Mutating a minibinder against an Alteromonadales immunity 53 family protein

Our target is an immunity 53 family protein from Alteromonadales, or possibly one domain of it.

Here is the target's sequence: MSNIVEIQEWFLSQCDEDWEHSYGIKIETLDNPGWRIEIDLSETLLENAVFEPVQLDYESDNNWLTCFVEDNKFKCACGPTMLDKGFELFLKWSKGI

And here is the 63-residue minibinder we start from: VKLSRKPRVYRFRLGGKRYTVFIEPENPDSYDVHIVVDGRVYSAVLTPDEAEALAAVLEELAR

Computed backbone of the complex, before any changes:
């Protein structure tokens, strides 16, 4: 199953006629260029879960990624080719709690 | 350095450590800054003038 399908399933699993009206997922482009992922964790099973920050840098403007948790949000920034890796890291964390 | 309304990320090595610095607009009058290094995250809110001054330094470090 692809990571984008699993992200859709995770998002749907948070929807309880309340959460999705205040919280959600944002995906946008960076000025670099690149991608930013921001996933709200408030009132999810991941609220207060520990995420060790991840920095991957393959010495290329296209192949880098940094993820961390701050303010009850999973935050990931990455190069243009690394969006799927950002999803993968979130999904692995979400499954290992 | 002029900052756009899109988030921007600076990556550089300093003192043998890999830094990632995020500068993101929060609202018209402020920017969020996050510094990620050695598994730690440091955060601050800066004025536009402060964020632009910081970005100029970060651009030199990231060359």
């Amino acid at each position: 199953m692809s990571n984008i399908v699993e992200i859709q399933e995770w998002f749907l699993s948070q929807c309880d006629e309340d959460w999705e009206h205040s919280y959600g997922i944002k995906i946008e482009t960076l000025d670099n260029p690149g991608w930013r992922i921001e996933i709200d964790l408030s009132e999810t099973l991941l609220e207060n879960a520990v995420f060790e920050p991840v920095q991957l840098d393959y010495e290329s403007d296209n192949n880098w990624l940094t993820c961390f948790v701050e303010d009850n949000k999973f935050k990931c920034a990455c190069g243009p080719t690394m969006l799927d890796k950002g999803f993968e890291l979130f999904l692995k964390w979400s499954k290992g709690i | 350095v002029k900052l756009s309304r899109k988030p921007r990320v600076y990556r550089f090595r300093l003192g043998g450590k890999r830094y990632t610095v995020f500068i993101e607009p929060e609202n018209p009058d402020s920017y969020d800054v996050h510094i990620v290094v050695d598994g730690r995250v440091y955060s601050a809110v800066l004025t536009p003038d402060e964020a632009e001054a910081l970005a100029a330094v970060l651009e030199e470090l990231a060359r």

All the structures and binding effects we discuss are computed predictions, and none is an experimental measurement.

Round 1. We begin with V9L, and the variant is predicted to engage the target far less strongly than its parent, the starting design. Val9, in the binder's first strand, rests against the target's Trp64 and hydrogen-bonds through its backbone to Asn32. With leucine there, the model cannot place the binder reliably, so we have no new contacts to inspect. Valine branches at its beta carbon and suits a strand, and perhaps the longer leucine fits poorly beside the tryptophan. We keep valine.

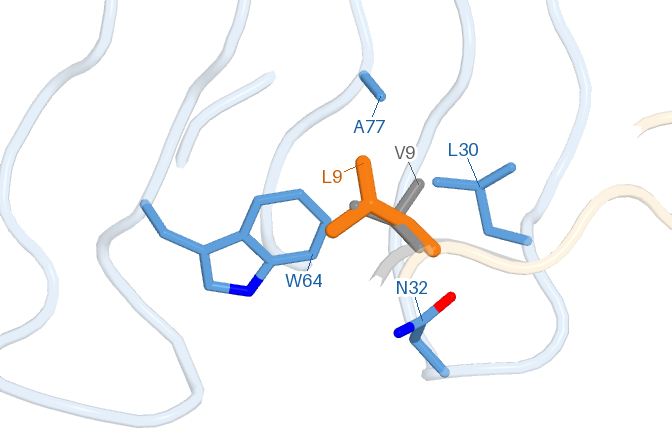
V9L beside the target's Leu30, Asn32, Trp64 and Ala77, with the old side chain in gray, the new one in orange and target residues in blue. Dashes in these pictures mark polar contacts in a single prediction; some don't hold up in repeat predictions, and the text doesn't count them.

Round 2. If we introduce V41F, binding is predicted to weaken. Val41, in the binder's fourth strand, lies against the target's Pro53 and Phe68. Phenylalanine gives up both and leans on Glu70 instead. Meanwhile the binder's His34 switches its hydrogen bond from the target's Lys75 to Glu70, and its Arg11 gains one to the backbone of Ser60. The ring may simply be too large for the nonpolar spot that valine occupies. The parent stays.

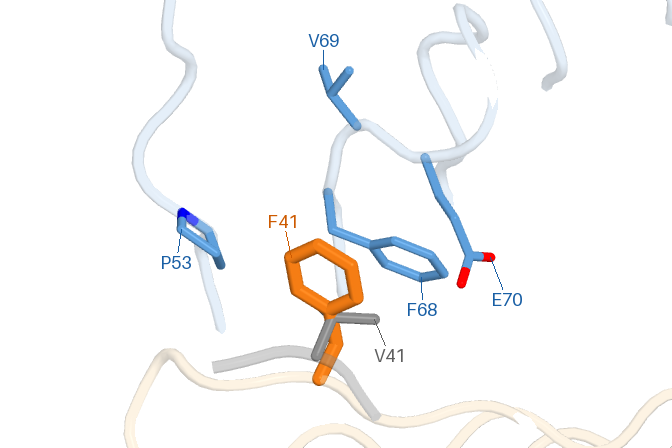
V41F with the target's Pro53, Phe68, Val69 and Glu70.

Round 3. L54F makes the binder bind about the same, according to the prediction. Position 54 is in the binder's helix, and neither leucine nor phenylalanine makes lasting contact with the target. Exchanging hydrophobic residues away from the interface apparently matters little here, and we leave the mutation behind.

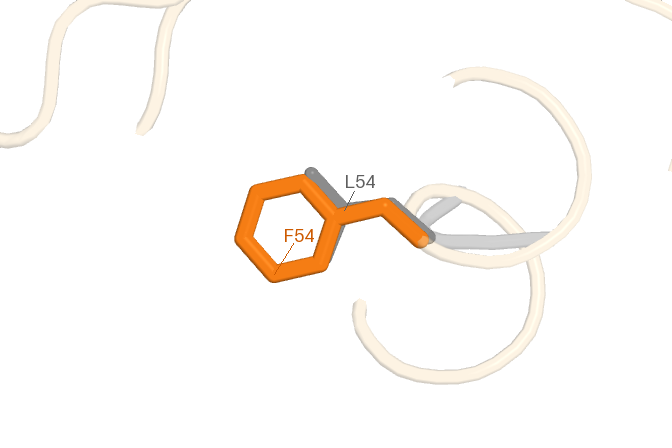
L54F, with no target residue near enough to be drawn.

Round 4. So, K6H versus the parent: the two are predicted to bind about equally. Lys6, in the binder's opening loop, hydrogen-bonds to the target's Thr29 and lies along Thr29 and Asp31. Histidine only grazes Glu28. Its neighbors shift too: Pro7 loses its contact with the target's Leu30 and its backbone hydrogen bond to Asp31, and Arg8 no longer rests against Asp31. But the binder's Val9 now reaches Leu30 and Ala77, and this nonpolar contact may offset the losses. We stay with lysine.

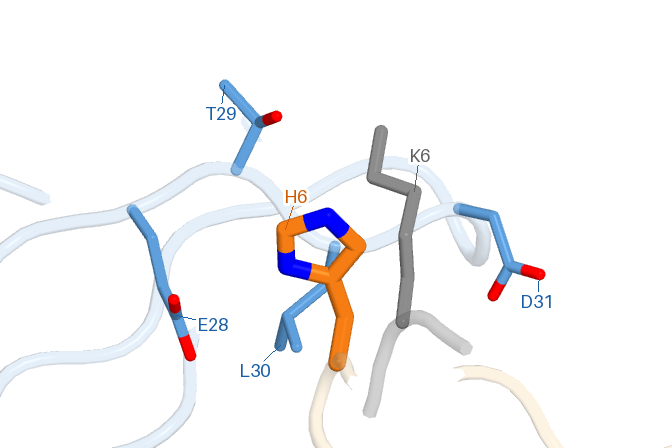
K6H with the target's Glu28, Thr29, Leu30 and Asp31.

Round 5. What H34K does to predicted binding, relative to the parent, is reduce it. His34, in the binder's third strand, sits against the target's Phe68 and hydrogen-bonds to Lys75. The new lysine keeps Phe68 and forms a salt bridge with Glu70, but it also brings a positive charge close to Lys75. Farther away, the binder's Pro7 loses touch with Glu28, and its Arg18 loses a backbone hydrogen bond to Gln55. Repulsion and these losses plausibly outweigh the salt bridge, so histidine remains.

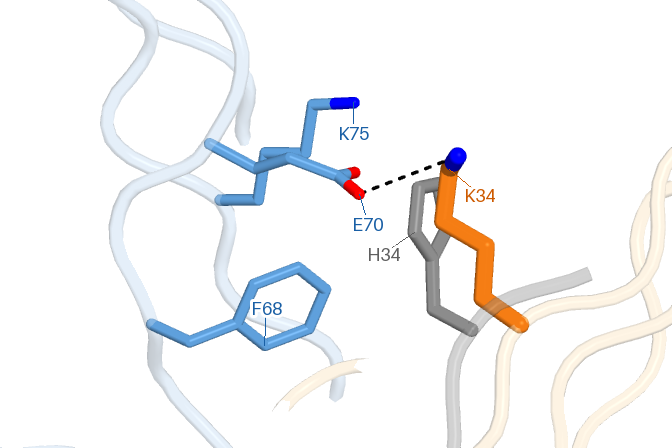
H34K with the target's Phe68, Glu70 and Lys75.

Round 6. If we introduce S43L, what we expect to see is steady binding. Ser43, in the binder's fourth strand, hydrogen-bonds to the target's Glu70. Leucine has no hydroxyl to offer and only brushes that residue. The binder's His34 again turns from Lys75 to Glu70, possibly standing in for the serine. The serine's bond looks dispensable, but leucine brings no advantage and is not carried forward.

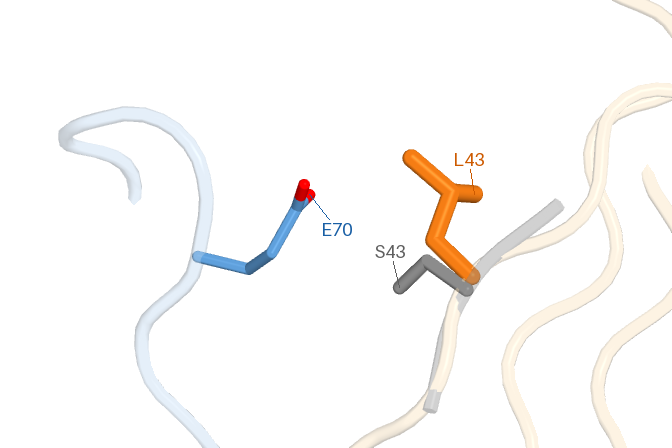
S43L with the target's Glu70.

Round 7. The R18S variant is predicted to engage the target about as strongly as the parent does. Arg18, in the binder's second strand, lies against the target's Asp57 and forms salt bridges with Asp57 and Glu59. Serine loses all of that and retains just the backbone hydrogen bond to Gln55. Why so little cost? Exposed salt bridges compete with water and restrain a flexible side chain, so their net contribution may be small. The parent is unchanged.

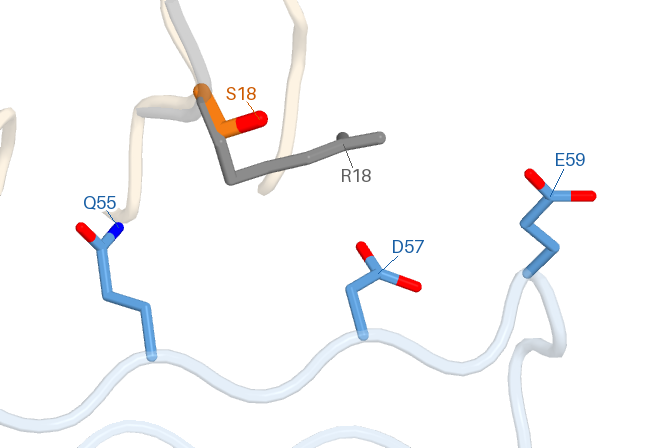
R18S with the target's Gln55, Asp57 and Glu59.

Round 8. With G39W in the binder, binding is expected to weaken. Gly39, in the loop between the binder's third and fourth strands, only skims the target's Pro53. Tryptophan, for all its size, manages no more than glancing contact with Glu52 and Pro53, and the binder's Arg18 loses its backbone hydrogen bond to Gln55. Glycine allows backbone angles that other residues find difficult, so the mutation may strain the turn and disturb the nearby strands. We keep glycine.

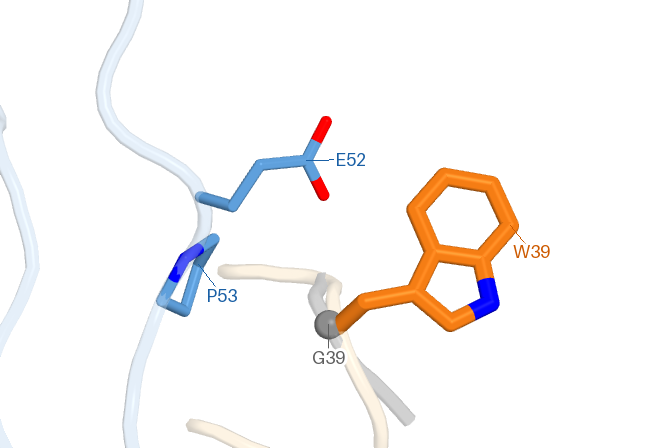
G39W with the target's Glu52 and Pro53.

Round 9. Next door, D38T is predicted to make the binder bind worse. Asp38, in the same loop, has only a faint contact with the target's Gln55, and threonine has no consistent contact at all. The larger changes are elsewhere in the binder: Val36 loses its backbone hydrogen bond to Gln55, and Arg18 loses its salt bridge with Asp57. Since that bridge was expendable in round 7, the backbone bond is the likelier culprit. Aspartate often suits tight turns and may be holding this one in shape, so it stays.

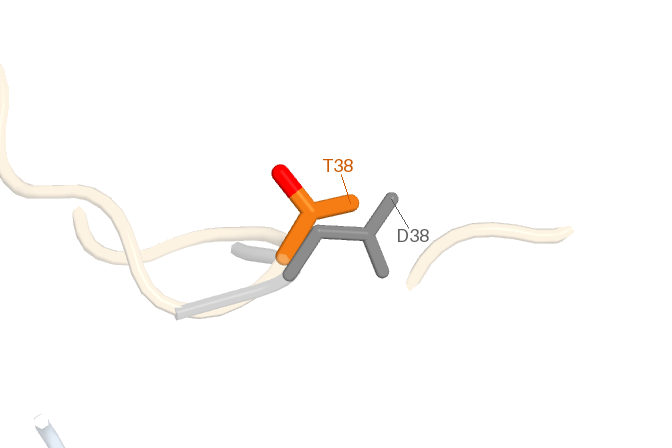
D38T, with no target residue close enough to appear.

Round 10. Now P7L versus the parent: the variant is predicted to bind more weakly. Pro7, just before the binder's first strand, nestles against the target's Glu28, Leu30 and Arg36 and shares a backbone hydrogen bond with Asp31. Leucine preserves everything except the Glu28 contact, while the binder's Lys6 stops resting against Thr29. These modest changes do not fully explain the result, though proline's rigid ring may help hold the loop ready for binding. Proline remains.

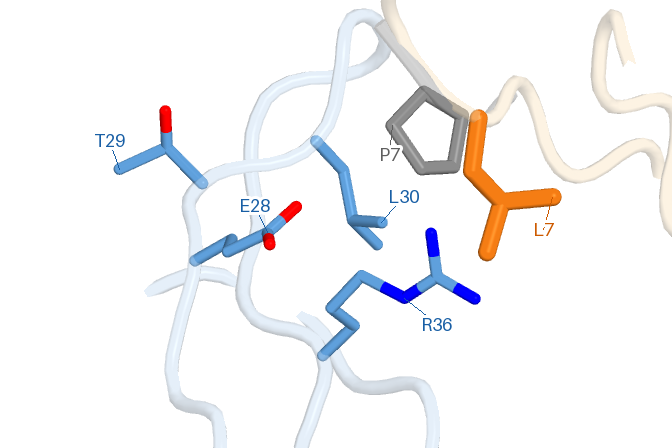
P7L with the target's Glu28, Thr29, Leu30 and Arg36.

Round 11. What Y19F does to predicted binding is reduce it sharply. Tyr19, in the binder's second strand, makes only marginal contact with the target's Gln55. Yet when we remove its hydroxyl, the model no longer finds a trustworthy arrangement for the complex. The contacts do not explain so large an effect. The hydroxyl might support the binder's own structure, but that is a guess. We retain tyrosine.

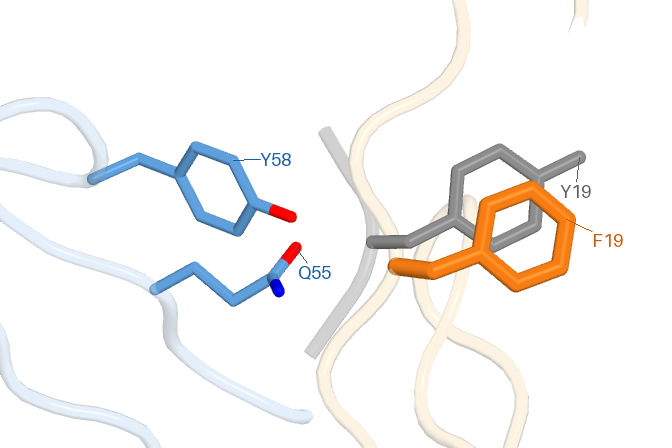
Y19F with the target's Gln55 and Tyr58.

Round 12. If we introduce R11Q, what we expect to see is much looser binding. Arg11, in the binder's first strand, forms salt bridges with the target's Asp57 and Asp61 and lies against Trp64. The glutamine variant yields no dependable model of the complex. Glutamine is shorter and neutral, so it presumably cannot replace a group that both pairs with acids and covers an aromatic ring. Compare round 7, and you see that arginines near the same acidic patch can differ greatly in importance. Arg11 stays.

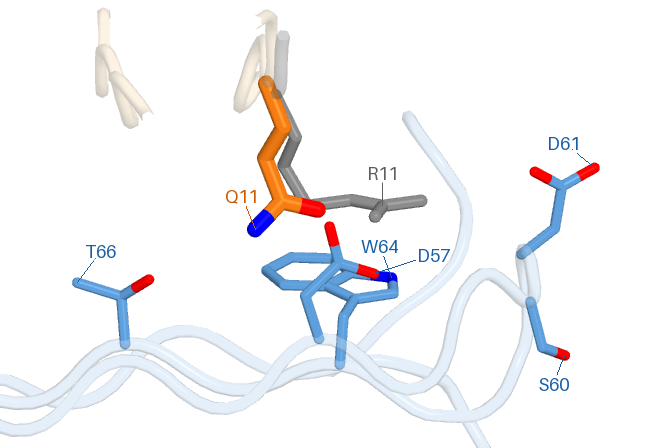
R11Q with the target's Asp57, Ser60, Asp61, Trp64 and Thr66.

Round 13. The H34Y variant is predicted to engage the target more strongly than the parent does. Where histidine touches the target's Phe68 and hydrogen-bonds to Lys75, tyrosine spreads across Phe68, Glu70 and Lys75 and reaches Asp71 with a hydrogen bond. The binder's Glu24 also settles against the target's Arg36. A large neutral ring with a polar tip seems to suit this patch of mixed charges, covering more surface without the repulsion lysine brings in round 5. This variant becomes the parent.

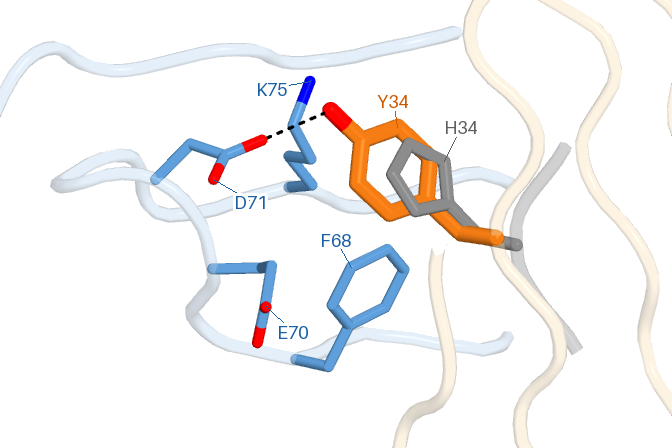
H34Y with the target's Phe68, Glu70, Asp71 and Lys75.

Round 14. If we add V36P to that parent, binding is predicted to weaken drastically. Val36, in the binder's third strand, fits against the target's Gln55, Thr66 and Phe68 and makes a backbone hydrogen bond to Gln55. Proline keeps only Phe68. The binder's Arg18 also loses its backbone bond to Gln55, although it picks up a salt bridge with Glu59. Proline has no backbone NH to donate and tends to distort strands, which probably undoes the attachment around Gln55. We keep valine.

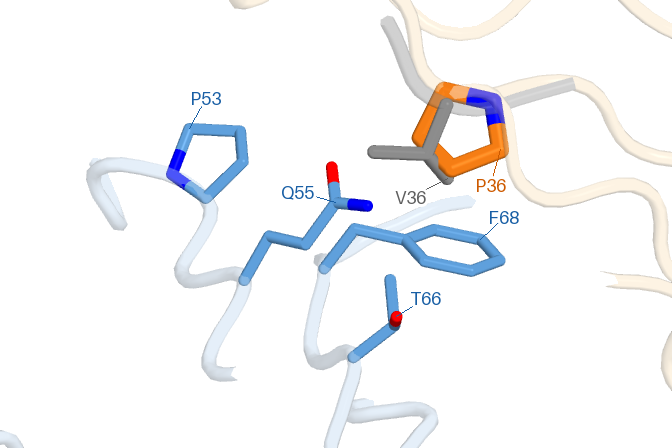
V36P with the target's Pro53, Gln55, Thr66 and Phe68.

Round 15. R18L, by the prediction, makes the binder bind better. In the current parent, Arg18 holds the target only through its backbone hydrogen bond to Gln55, without the salt bridges of the starting design. Leucine preserves that bond and adds contact with Asp57. Set this beside the serine in round 7, tested before Tyr34 was present: the charge seems unnecessary, and a medium-sized nonpolar side chain may supply close contact that serine is too short to make. We carry Leu18 forward into the new parent.

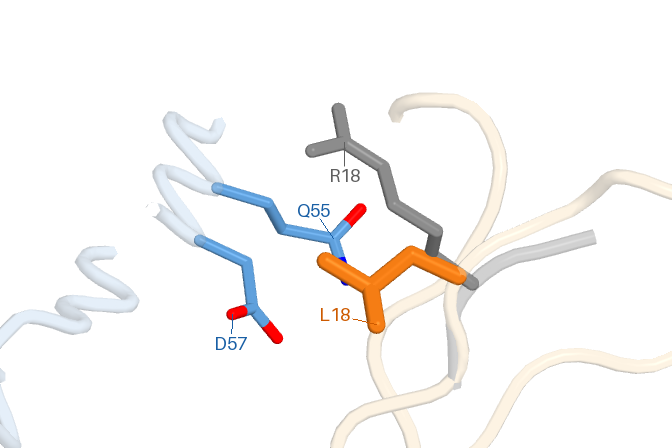
R18L with the target's Gln55 and Asp57.

Round 16. So, K2R versus the parent: their predicted binding is about the same. Position 2 is in the loop at the binder's N-terminus, where neither lysine nor arginine keeps in contact with the target. The charge is conserved and the target has little chance to sense the difference. We do not adopt it.

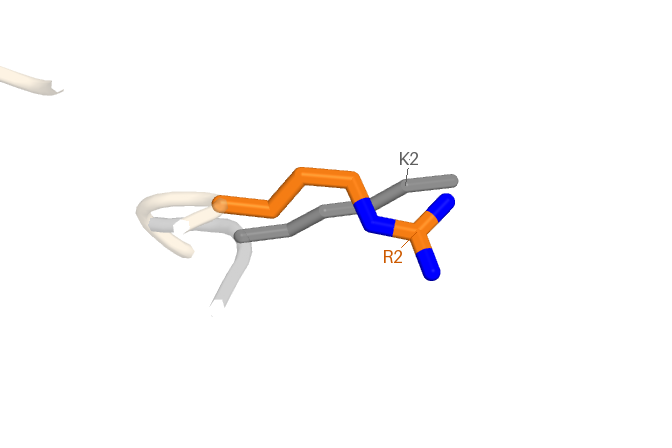
K2R, with no target residue within drawing range.

The best design overall is therefore R18L/H34Y. It is predicted to bind far better than the starting design, and its interface is modelled with confidence.

Here is its sequence: VKLSRKPRVYRFRLGGKLYTVFIEPENPDSYDVYIVVDGRVYSAVLTPDEAEALAAVLEELAR

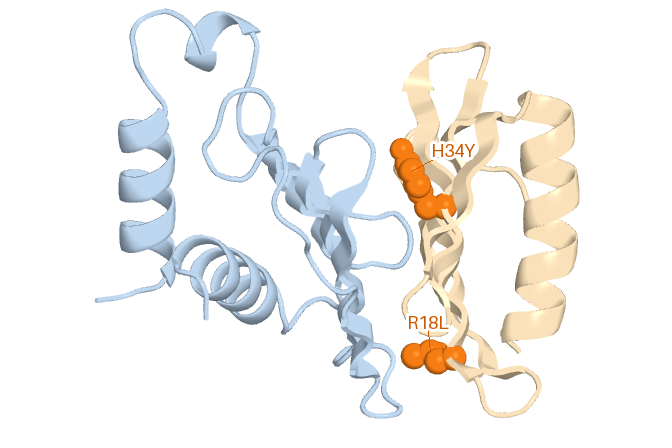
The whole final complex, with the target in pale blue, the binder in pale orange and the side chains changed by R18L/H34Y as orange spheres.

What, then, does this target want? The predictions favor a binder whose sheet covers the target's Trp64, Thr66 and Phe68. On the binder, that means compact valines at 9, 36 and 41, arginine at 11 to meet the target's Asp57 and Asp61, and proline at 7 beside its Leu30. They favor a neutral aromatic with a hydroxyl at 34, reaching the target's Asp71, and leucine at 18, against its Asp57. The binder's Ser4, Arg8, Thr20, Phe22 and Glu24 also contribute contacts, though we never test them.

The predictions also favor preserving the backbone hydrogen bonds from binder positions 18 and 36 to the target's Gln55, and keeping the binder's Tyr19, Asp38 and Gly39 despite their scant direct contact. Binder positions 2, 6, 43 and 54 tolerate the substitutions we try. What the models advise against is extra bulk at 9 or 41, proline at 36, loss of the arginine at 11, and a positive charge at 34 next to the target's Lys75.